Biochemist: The target is a bacterial YCII-related domain-containing protein, possibly just one domain of it, and the binder is a 69-residue minibinder.

Target sequence: MSYRAVEDFMPLALQHGPAHVARLHEFRDRGLLLMVGTFDEPMNGDAMGVFTTREAAEEFIAGDPFVLGGVVASHSVRPWNEVLHPG

Starting design: SIDYEGPFKYVVAMYELSGSRRFLESFLRVIVRMMRADGAVDERLFRRFREVLRRAGFSEEEIEEILAQ

Backbone model:
């Protein structure tokens, strides 16, 4: 799963952040979200998450406060294969 | 007035998960700008901002510059 944020995303992310983090924890606790991260160069609000299934990623997106609240400009879900597991 | 406790907790939670000093600095600068624009500077919250920034390794000079937004 990949997110692209709107240009002026930080005020919106601050507004919706607590609910977004709660959903991250929920999906992690359900065993559906394996990894999530953001980018520093550029730090533009883009994010990437690894889910166990496409259906889990689509469920997350559908109720994500960042999507519903307008932080996320676009999103996509693509299957991928882990090649080398970090230690 | 806007409650900035939630936004602050979000930024701290994300910093604690990632270790990203850049994330912490960038979002705290936005919070400070928003508080100052509202005329709603909360000195108790600024004290907590300083504590988090010190723990993250920012110098006192850097901290005061961040809070002067």
């Amino acid at each position: 799963m990949s997110y692209r944020a709107v240009e002026d995303f930080m005020p919106l992310a601050l507004q919706h952040g607590p609910a977004h983090v709660a959903r991250l924890h929920e999906f992690r606790d359900r065993g559906l979200l394996l990894m999530v991260g953001t980018f520093d160069e550029p730090m533009n609000g883009d994010a990437m998450g690894v889910f166990t299934t496409r259906e889990a990623a689509e469920e997350f997106i559908a109720g994500d406060p960042f999507v519903l609240g307008g932080v996320v400009a676009s999103h996509s879900v693509r299957p991928w294969n882990e090649v080398l597991h970090p230690g | 007035s806007i409650d900035y406790e939630g936004p602050f907790k979000y930024v701290v939670a994300m910093y604690e998960l990632s270790g990203s000093r850049r994330f912490l600095e960038s979002f705290l600068r936005v919070i400070v700008r928003m508080m100052r624009a509202d005329g709603a500077v909360d000195e108790r919250l600024f004290r907590r901002f300083r504590e988090v920034l010190r723990r993250a390794g920012f110098s006192e000079e850097e901290i005061e510059e961040i809070l002067a937004q």

How does the starting design sit?

Structural biologist: Every structure and outcome here is computed, and none rests on a binding measurement. Two binder helices meet a largely nonpolar patch. On the first, Pro7 touches target Leu14, while Tyr10 and Met14 lie near target Val21. On the second, Phe23, Ser26, Phe27, Val30 and Ile31 cover the area around target Met10, Leu14 and Met43. Binder Ser20 and Arg22 hydrogen-bond to target Asp40, and Arg22 forms a salt bridge with target Glu41.

Biochemist: Binder Met14 rests against target Val21. Tell me what M14G does to affinity.

Structural biologist: Lowers it, by prediction, and the variant has no reliable placement. Glycine removes the side chain and tends to loosen helices, and either effect could be responsible.

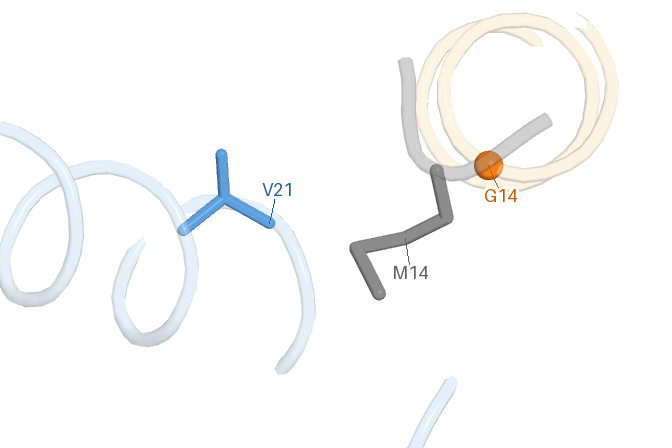
M14G beside target Val21, with the old side chain in gray, the new residue in orange and the target in blue. Each close-up shows one of several predicted models, with close polar atoms joined by dashes; the discussion ignores those that don't recur across predictions.

Biochemist: Binder Tyr10 touches target Gly17, Pro18, Val21 and Phe66. Binder Ser26 and Phe27 share target Met43, and Phe27 also meets target Phe9, Met10, Ala13 and Leu14. What happens with Y10H+S26M+F27L?

Structural biologist: Predicted affinity falls, and the binding geometry is uncertain. Shrinking the aromatic side chains may cost nonpolar contact, but no single substitution can be blamed.

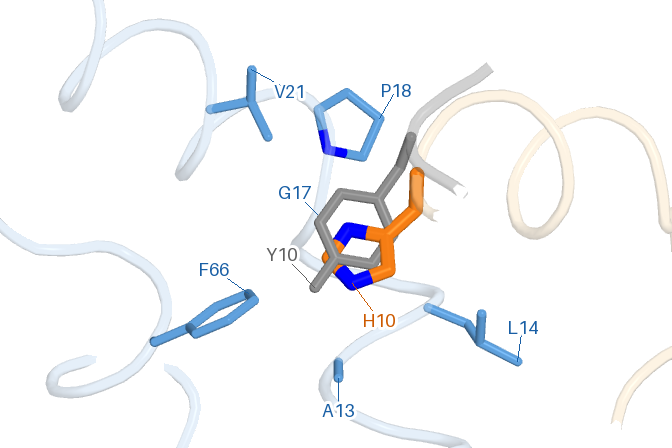
Y10H with target Gly17, Pro18, Val21 and Phe66.

Biochemist: Binder Pro7 leans on target Leu14. Should P7I go into the affinity-maturation round?

Structural biologist: No; it seems to undermine modelled binding. There is no trustworthy pose to inspect, but a bulky, beta-branched side chain may fit poorly at this end of the first helix.

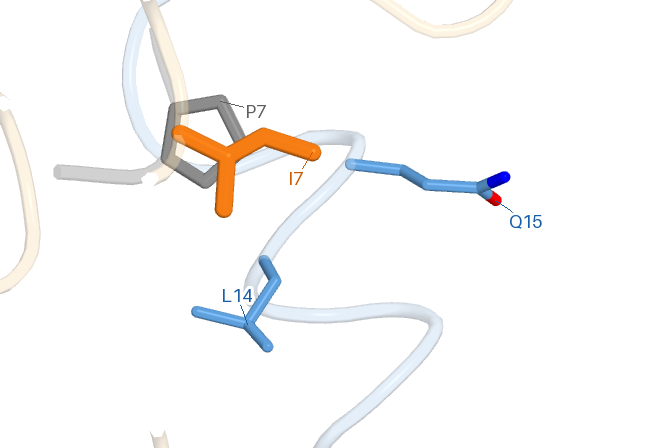
P7I with target Leu14 and Gln15.

Biochemist: Binder Ser26 touches target Met43, binder Ile31 touches target Leu14, and binder Met34 grazes target Pro11 and Leu14. Describe the predicted consequence of S26N+I31A+M34I.

Structural biologist: Decline. The variant cannot be placed with confidence. Alanine may leave target Leu14 less covered, though the other substitutions could matter as much.

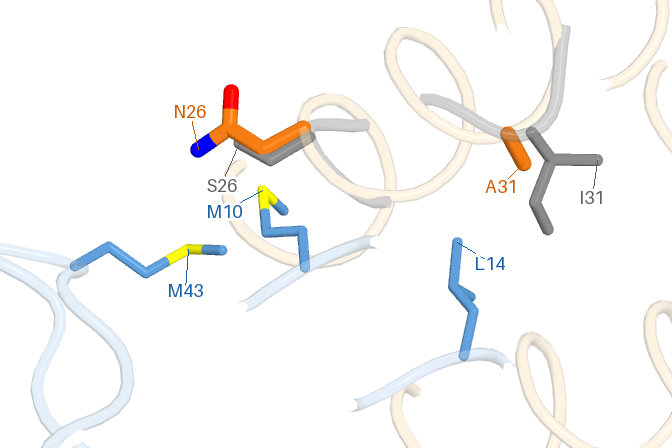
S26N and I31A laid onto the earlier design's pose, with target Met10, Leu14 and Met43.

Biochemist: Back to binder Tyr10, over target Gly17, Pro18, Val21 and Phe66. Tell me what Y10N does.

Structural biologist: It lowers predicted affinity and leaves the pose unsettled. A small polar amide is probably a poor replacement for a broad ring on this nonpolar surface.

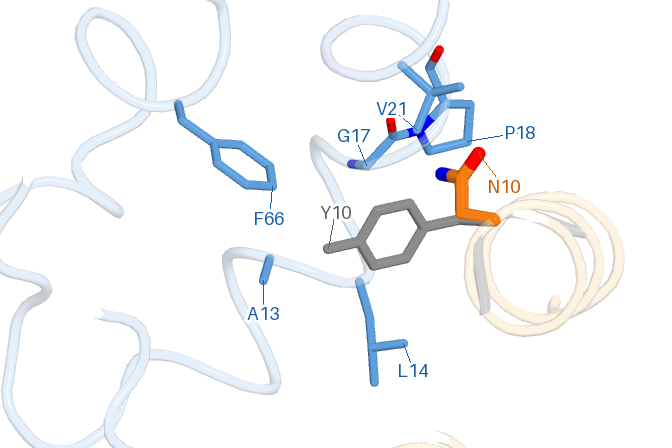
Y10N laid onto the earlier design's pose, with target Gly17, Pro18, Val21 and Phe66.

Biochemist: What happens when S26A alone is introduced, where the serine meets target Met43?

Structural biologist: Computed affinity holds about steady, so the starting design remains the running best. Alanine still touches Met43, suggesting the hydroxyl is dispensable. Binder Leu17 picks up target His25, while binder Arg22 loses its hydrogen bond to the target Asp40 backbone and binder Phe27 loses target Met43.

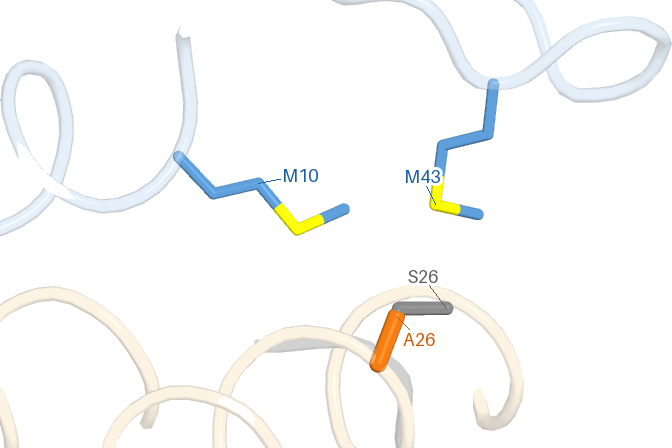
S26A with target Met10 and Met43.

Biochemist: Binder Phe27 sits among target Phe9, Met10, Ala13, Leu14 and Met43. Should F27M go forward?

Structural biologist: No; it is expected to weaken binding, and no dependable pose emerges. A long, flexible methionine may settle into this spot less well than the ring, though that does not prove a ring is required.

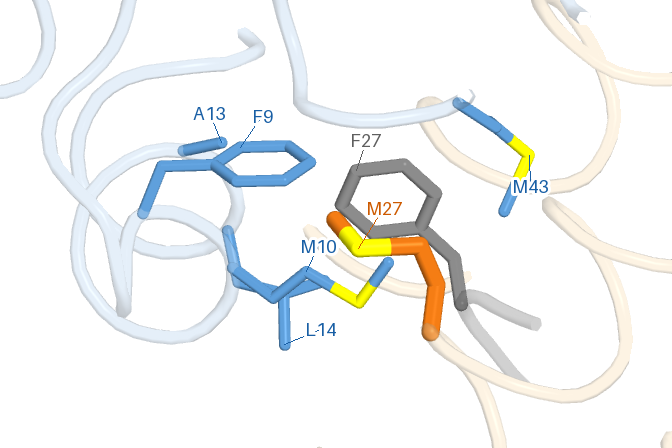
F27M with target Phe9, Met10, Ala13, Leu14 and Met43.

Biochemist: Binder Pro7 contacts target Leu14, and binder Tyr10 covers target Gly17, Pro18, Val21 and Phe66. What is predicted for P7A+Y10W?

Structural biologist: Improvement. This becomes the running best. Binder Ala7 keeps the Leu14 contact, and Trp10 spreads over target Ala13, Leu14, Gly17, Pro18 and Val21, hydrogen-bonding to the Gly17 backbone but leaving Phe66. Binder Ile2 also reaches target Gln15, and binder Val30 reaches target Pro11. Glycine leaves the target helix's backbone accessible, which plausibly suits a flat indole with an NH donor. Still, the substitutions arrive together, so neither gets sole credit.

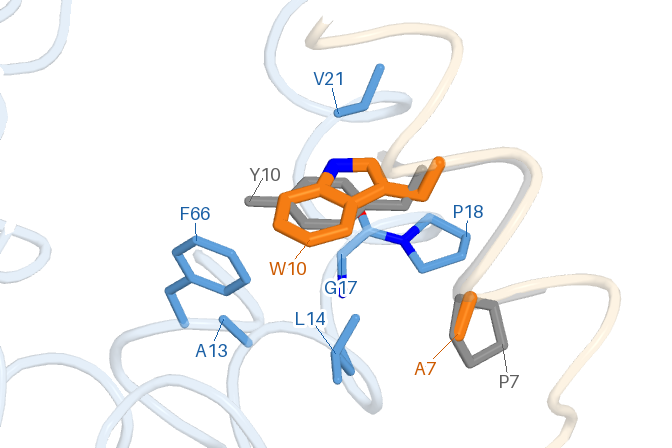
P7A+Y10W with target Ala13, Leu14, Gly17, Pro18 and Val21.

Biochemist: In that design, binder Phe27 still contacts target Phe9, Met10, Ala13, Leu14 and Met43. Tell me what F27G does.

Structural biologist: It lowers predicted affinity sharply, with no credible placement left. Glycine offers no side chain for packing and may also destabilize the middle of the second helix.

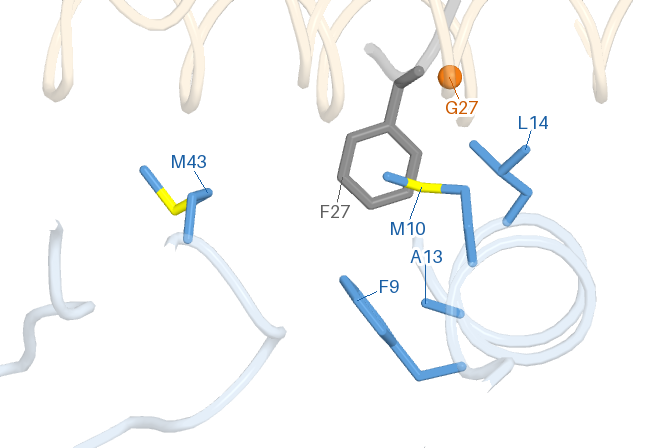
F27G with target Phe9, Met10, Ala13, Leu14 and Met43.

Biochemist: Binder Met14 now only brushes target Val21, binder Ile31 rests on target Leu14, and binder Arg33 has no consistent partner. What happens with M14L+I31M+R33F?

Structural biologist: Modelled affinity falls. The pose is too uncertain for contacts to explain why, and the substitutions cannot be separated.

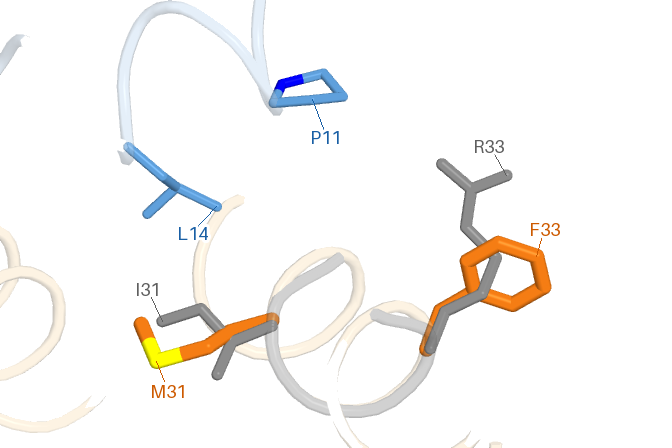
I31M and R33F with target Pro11 and Leu14.

Biochemist: Take binder Ile31 alone, against target Leu14. Should I31L go into the maturation round?

Structural biologist: Yes; it seems to boost predicted binding and joins the running best. Leu31 only skims target Leu14 at this step, while binder Ile2 and Ser26 loosen from target Gln15 and Met43, respectively. The contacts therefore don't explain the gain. Leucine's greater preference for helices is one possibility.

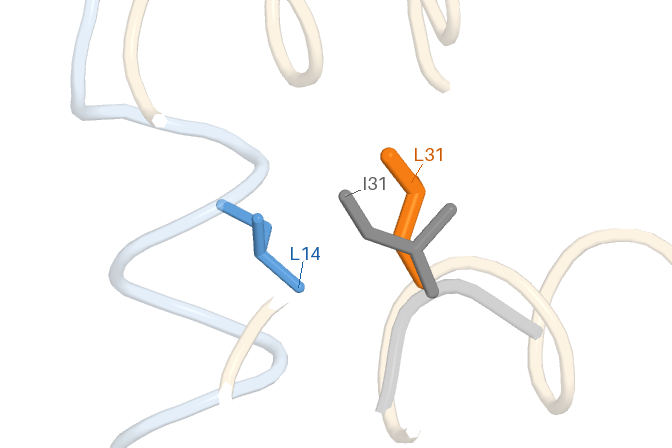
I31L with target Leu14.

Biochemist: Binder Ile2, in the N-terminal loop, now has no lasting contact with the target. Give me a verdict on the computed effect of I2F.

Structural biologist: Improvement. It is carried forward. Phe2 lies against target Leu14 and Gln15, so the larger ring probably reaches a surface that isoleucine holds only loosely.

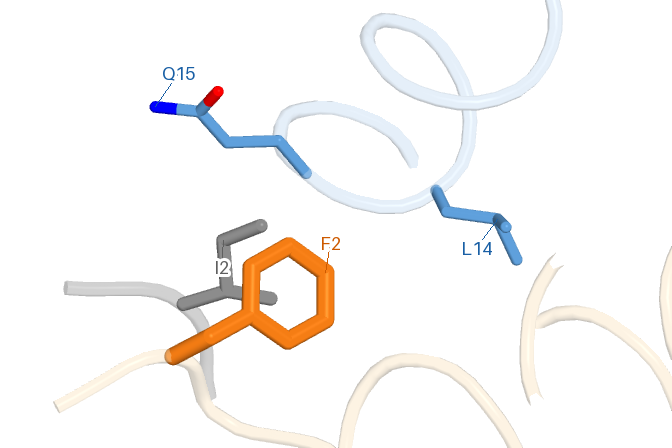
I2F with target Leu14 and Gln15.

Biochemist: Binder Ala7 sits against target Leu14. Tell me what A7K does to affinity.

Structural biologist: Lowers it greatly, in the prediction. Lysine still touches Leu14, and binder Ser20 regains a hydrogen bond to target Asp40. However, binder Phe2 loses target Leu14 and Gln15, and binder Phe23 loses target Met43. The long, charged side chain may crowd out Phe2. Together with P7I, this suggests that position 7 needs something compact.

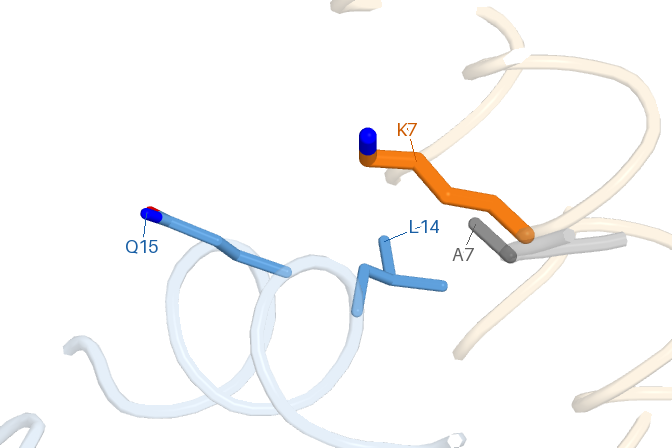
A7K with target Leu14 and Gln15.

Biochemist: Binder Ser26 now grazes target Met10 and Met43. Binder Phe27 contacts target Phe9, Met10, Ala13 and Leu14, and binder Val30 contacts target Met10, Pro11 and Leu14. What happens with S26A+F27A+V30T?

Structural biologist: Predicted affinity rises, making this the running best. Ala26 and Thr30 keep their predecessors' partners, while Ala27 retains only target Met10. Binder Trp10 gains target Phe66, binder Phe23 gains target Met10, and binder Ser20 hydrogen-bonds to target Asp40.

So the ring at 27 is dispensable in this setting. Alanine supports a helix, unlike glycine, and is much smaller than methionine or leucine, so it may let the binder settle differently. That is an inference: S26A alone is about neutral in the starting design, and neither F27A nor V30T is isolated.

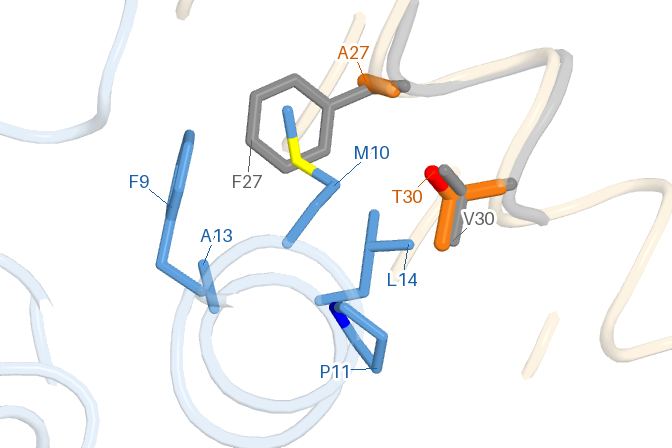
F27A and V30T with target Phe9, Met10, Pro11, Ala13 and Leu14.

Biochemist: Binder Leu17 and Ser18 have no steady partners on the target, while binder Arg22 hydrogen-bonds to the target Asp40 backbone and touches target Met43. Should L17A+S18T+R22S go forward?

Structural biologist: Yes; it appears to strengthen modelled binding and becomes the running best. Ala17 makes no regular contact, Thr18 brushes target Thr38, and Ser22 hydrogen-bonds to target Asp40. A short hydroxyl side chain may engage that acidic residue at less cost in flexibility than arginine, but its share of the gain is unknown.

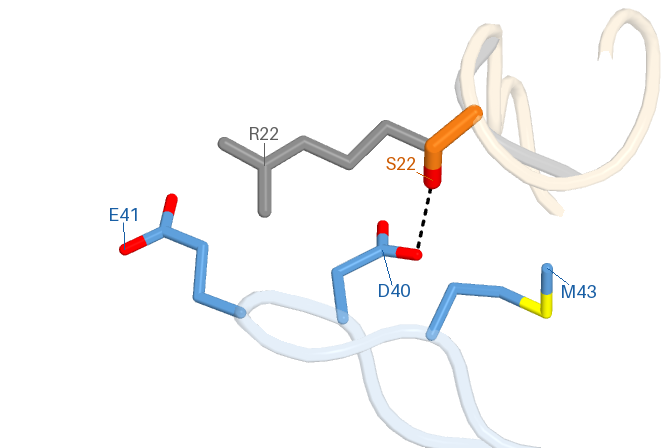
R22S with target Asp40, Glu41 and Met43.

Biochemist: Binder Ala26 lightly touches target Met10 and Met43. Describe the predicted binding consequence of A26G.

Structural biologist: Negligible. The running best keeps alanine. Gly26 just grazes target Met10, and the similar results for serine, alanine and glycine suggest this position contributes little direct binding.

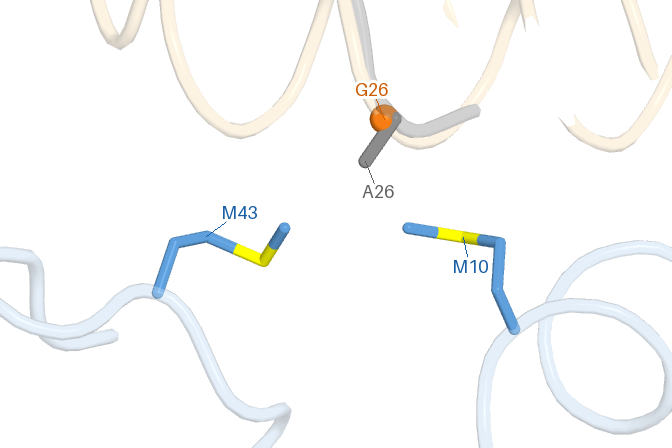
A26G with target Met10 and Met43.

Biochemist: Which design is best overall?

Structural biologist: The one carrying I2F+P7A+Y10W+L17A+S18T+R22S+S26A+F27A+V30T+I31L. It is predicted to bind far better than the start, with a confidently modelled interface.

Final design: SFDYEGAFKWVVAMYEATGSRSFLEAALRTLVRMMRADGAVDERLFRRFREVLRRAGFSEEEIEEILAQ

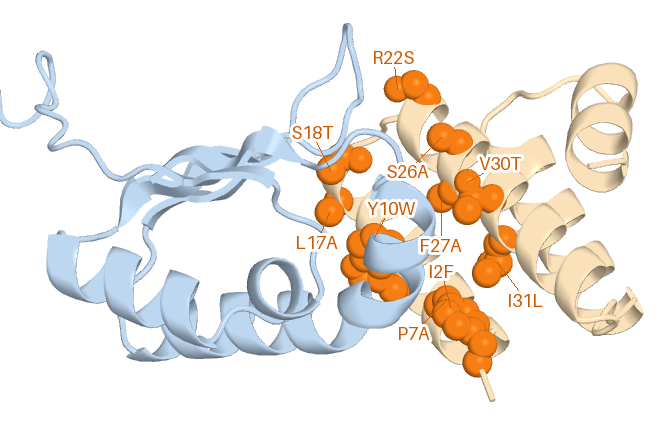
The whole final complex, with the target in pale blue, the binder in pale orange and side chains that differ from the start as orange spheres.

Biochemist: What does this target want from a binder?

Structural biologist: The predictions favor broad, mostly nonpolar coverage of the target's helical surface from Met10 to Val21. At binder position 10 they favor a large aromatic, with tryptophan spanning target Ala13 to Val21, reaching Phe66 and bonding to the Gly17 backbone. Around target Leu14, they favor phenylalanine at binder position 2, a compact residue at 7 and leucine at 31.

Along the second helix, the favored arrangement puts binder Phe23 on target Met10 and Met43, binder Ala27 and Thr30 against target Met10, and binder Thr30 and Met34 against target Pro11. At the polar edge, binder Ser20 and Ser22 offer hydroxyls to target Asp40. The choices at 7, 10, 22, 27 and 30 are supported only in combination, and those at 20 and 23 only by their contacts.

The predictions disfavor isoleucine or lysine at binder position 7, a small polar residue at 10, methionine at 27, and glycine at 14 or especially 27, although glycine is tolerated at the lightly engaged position 26.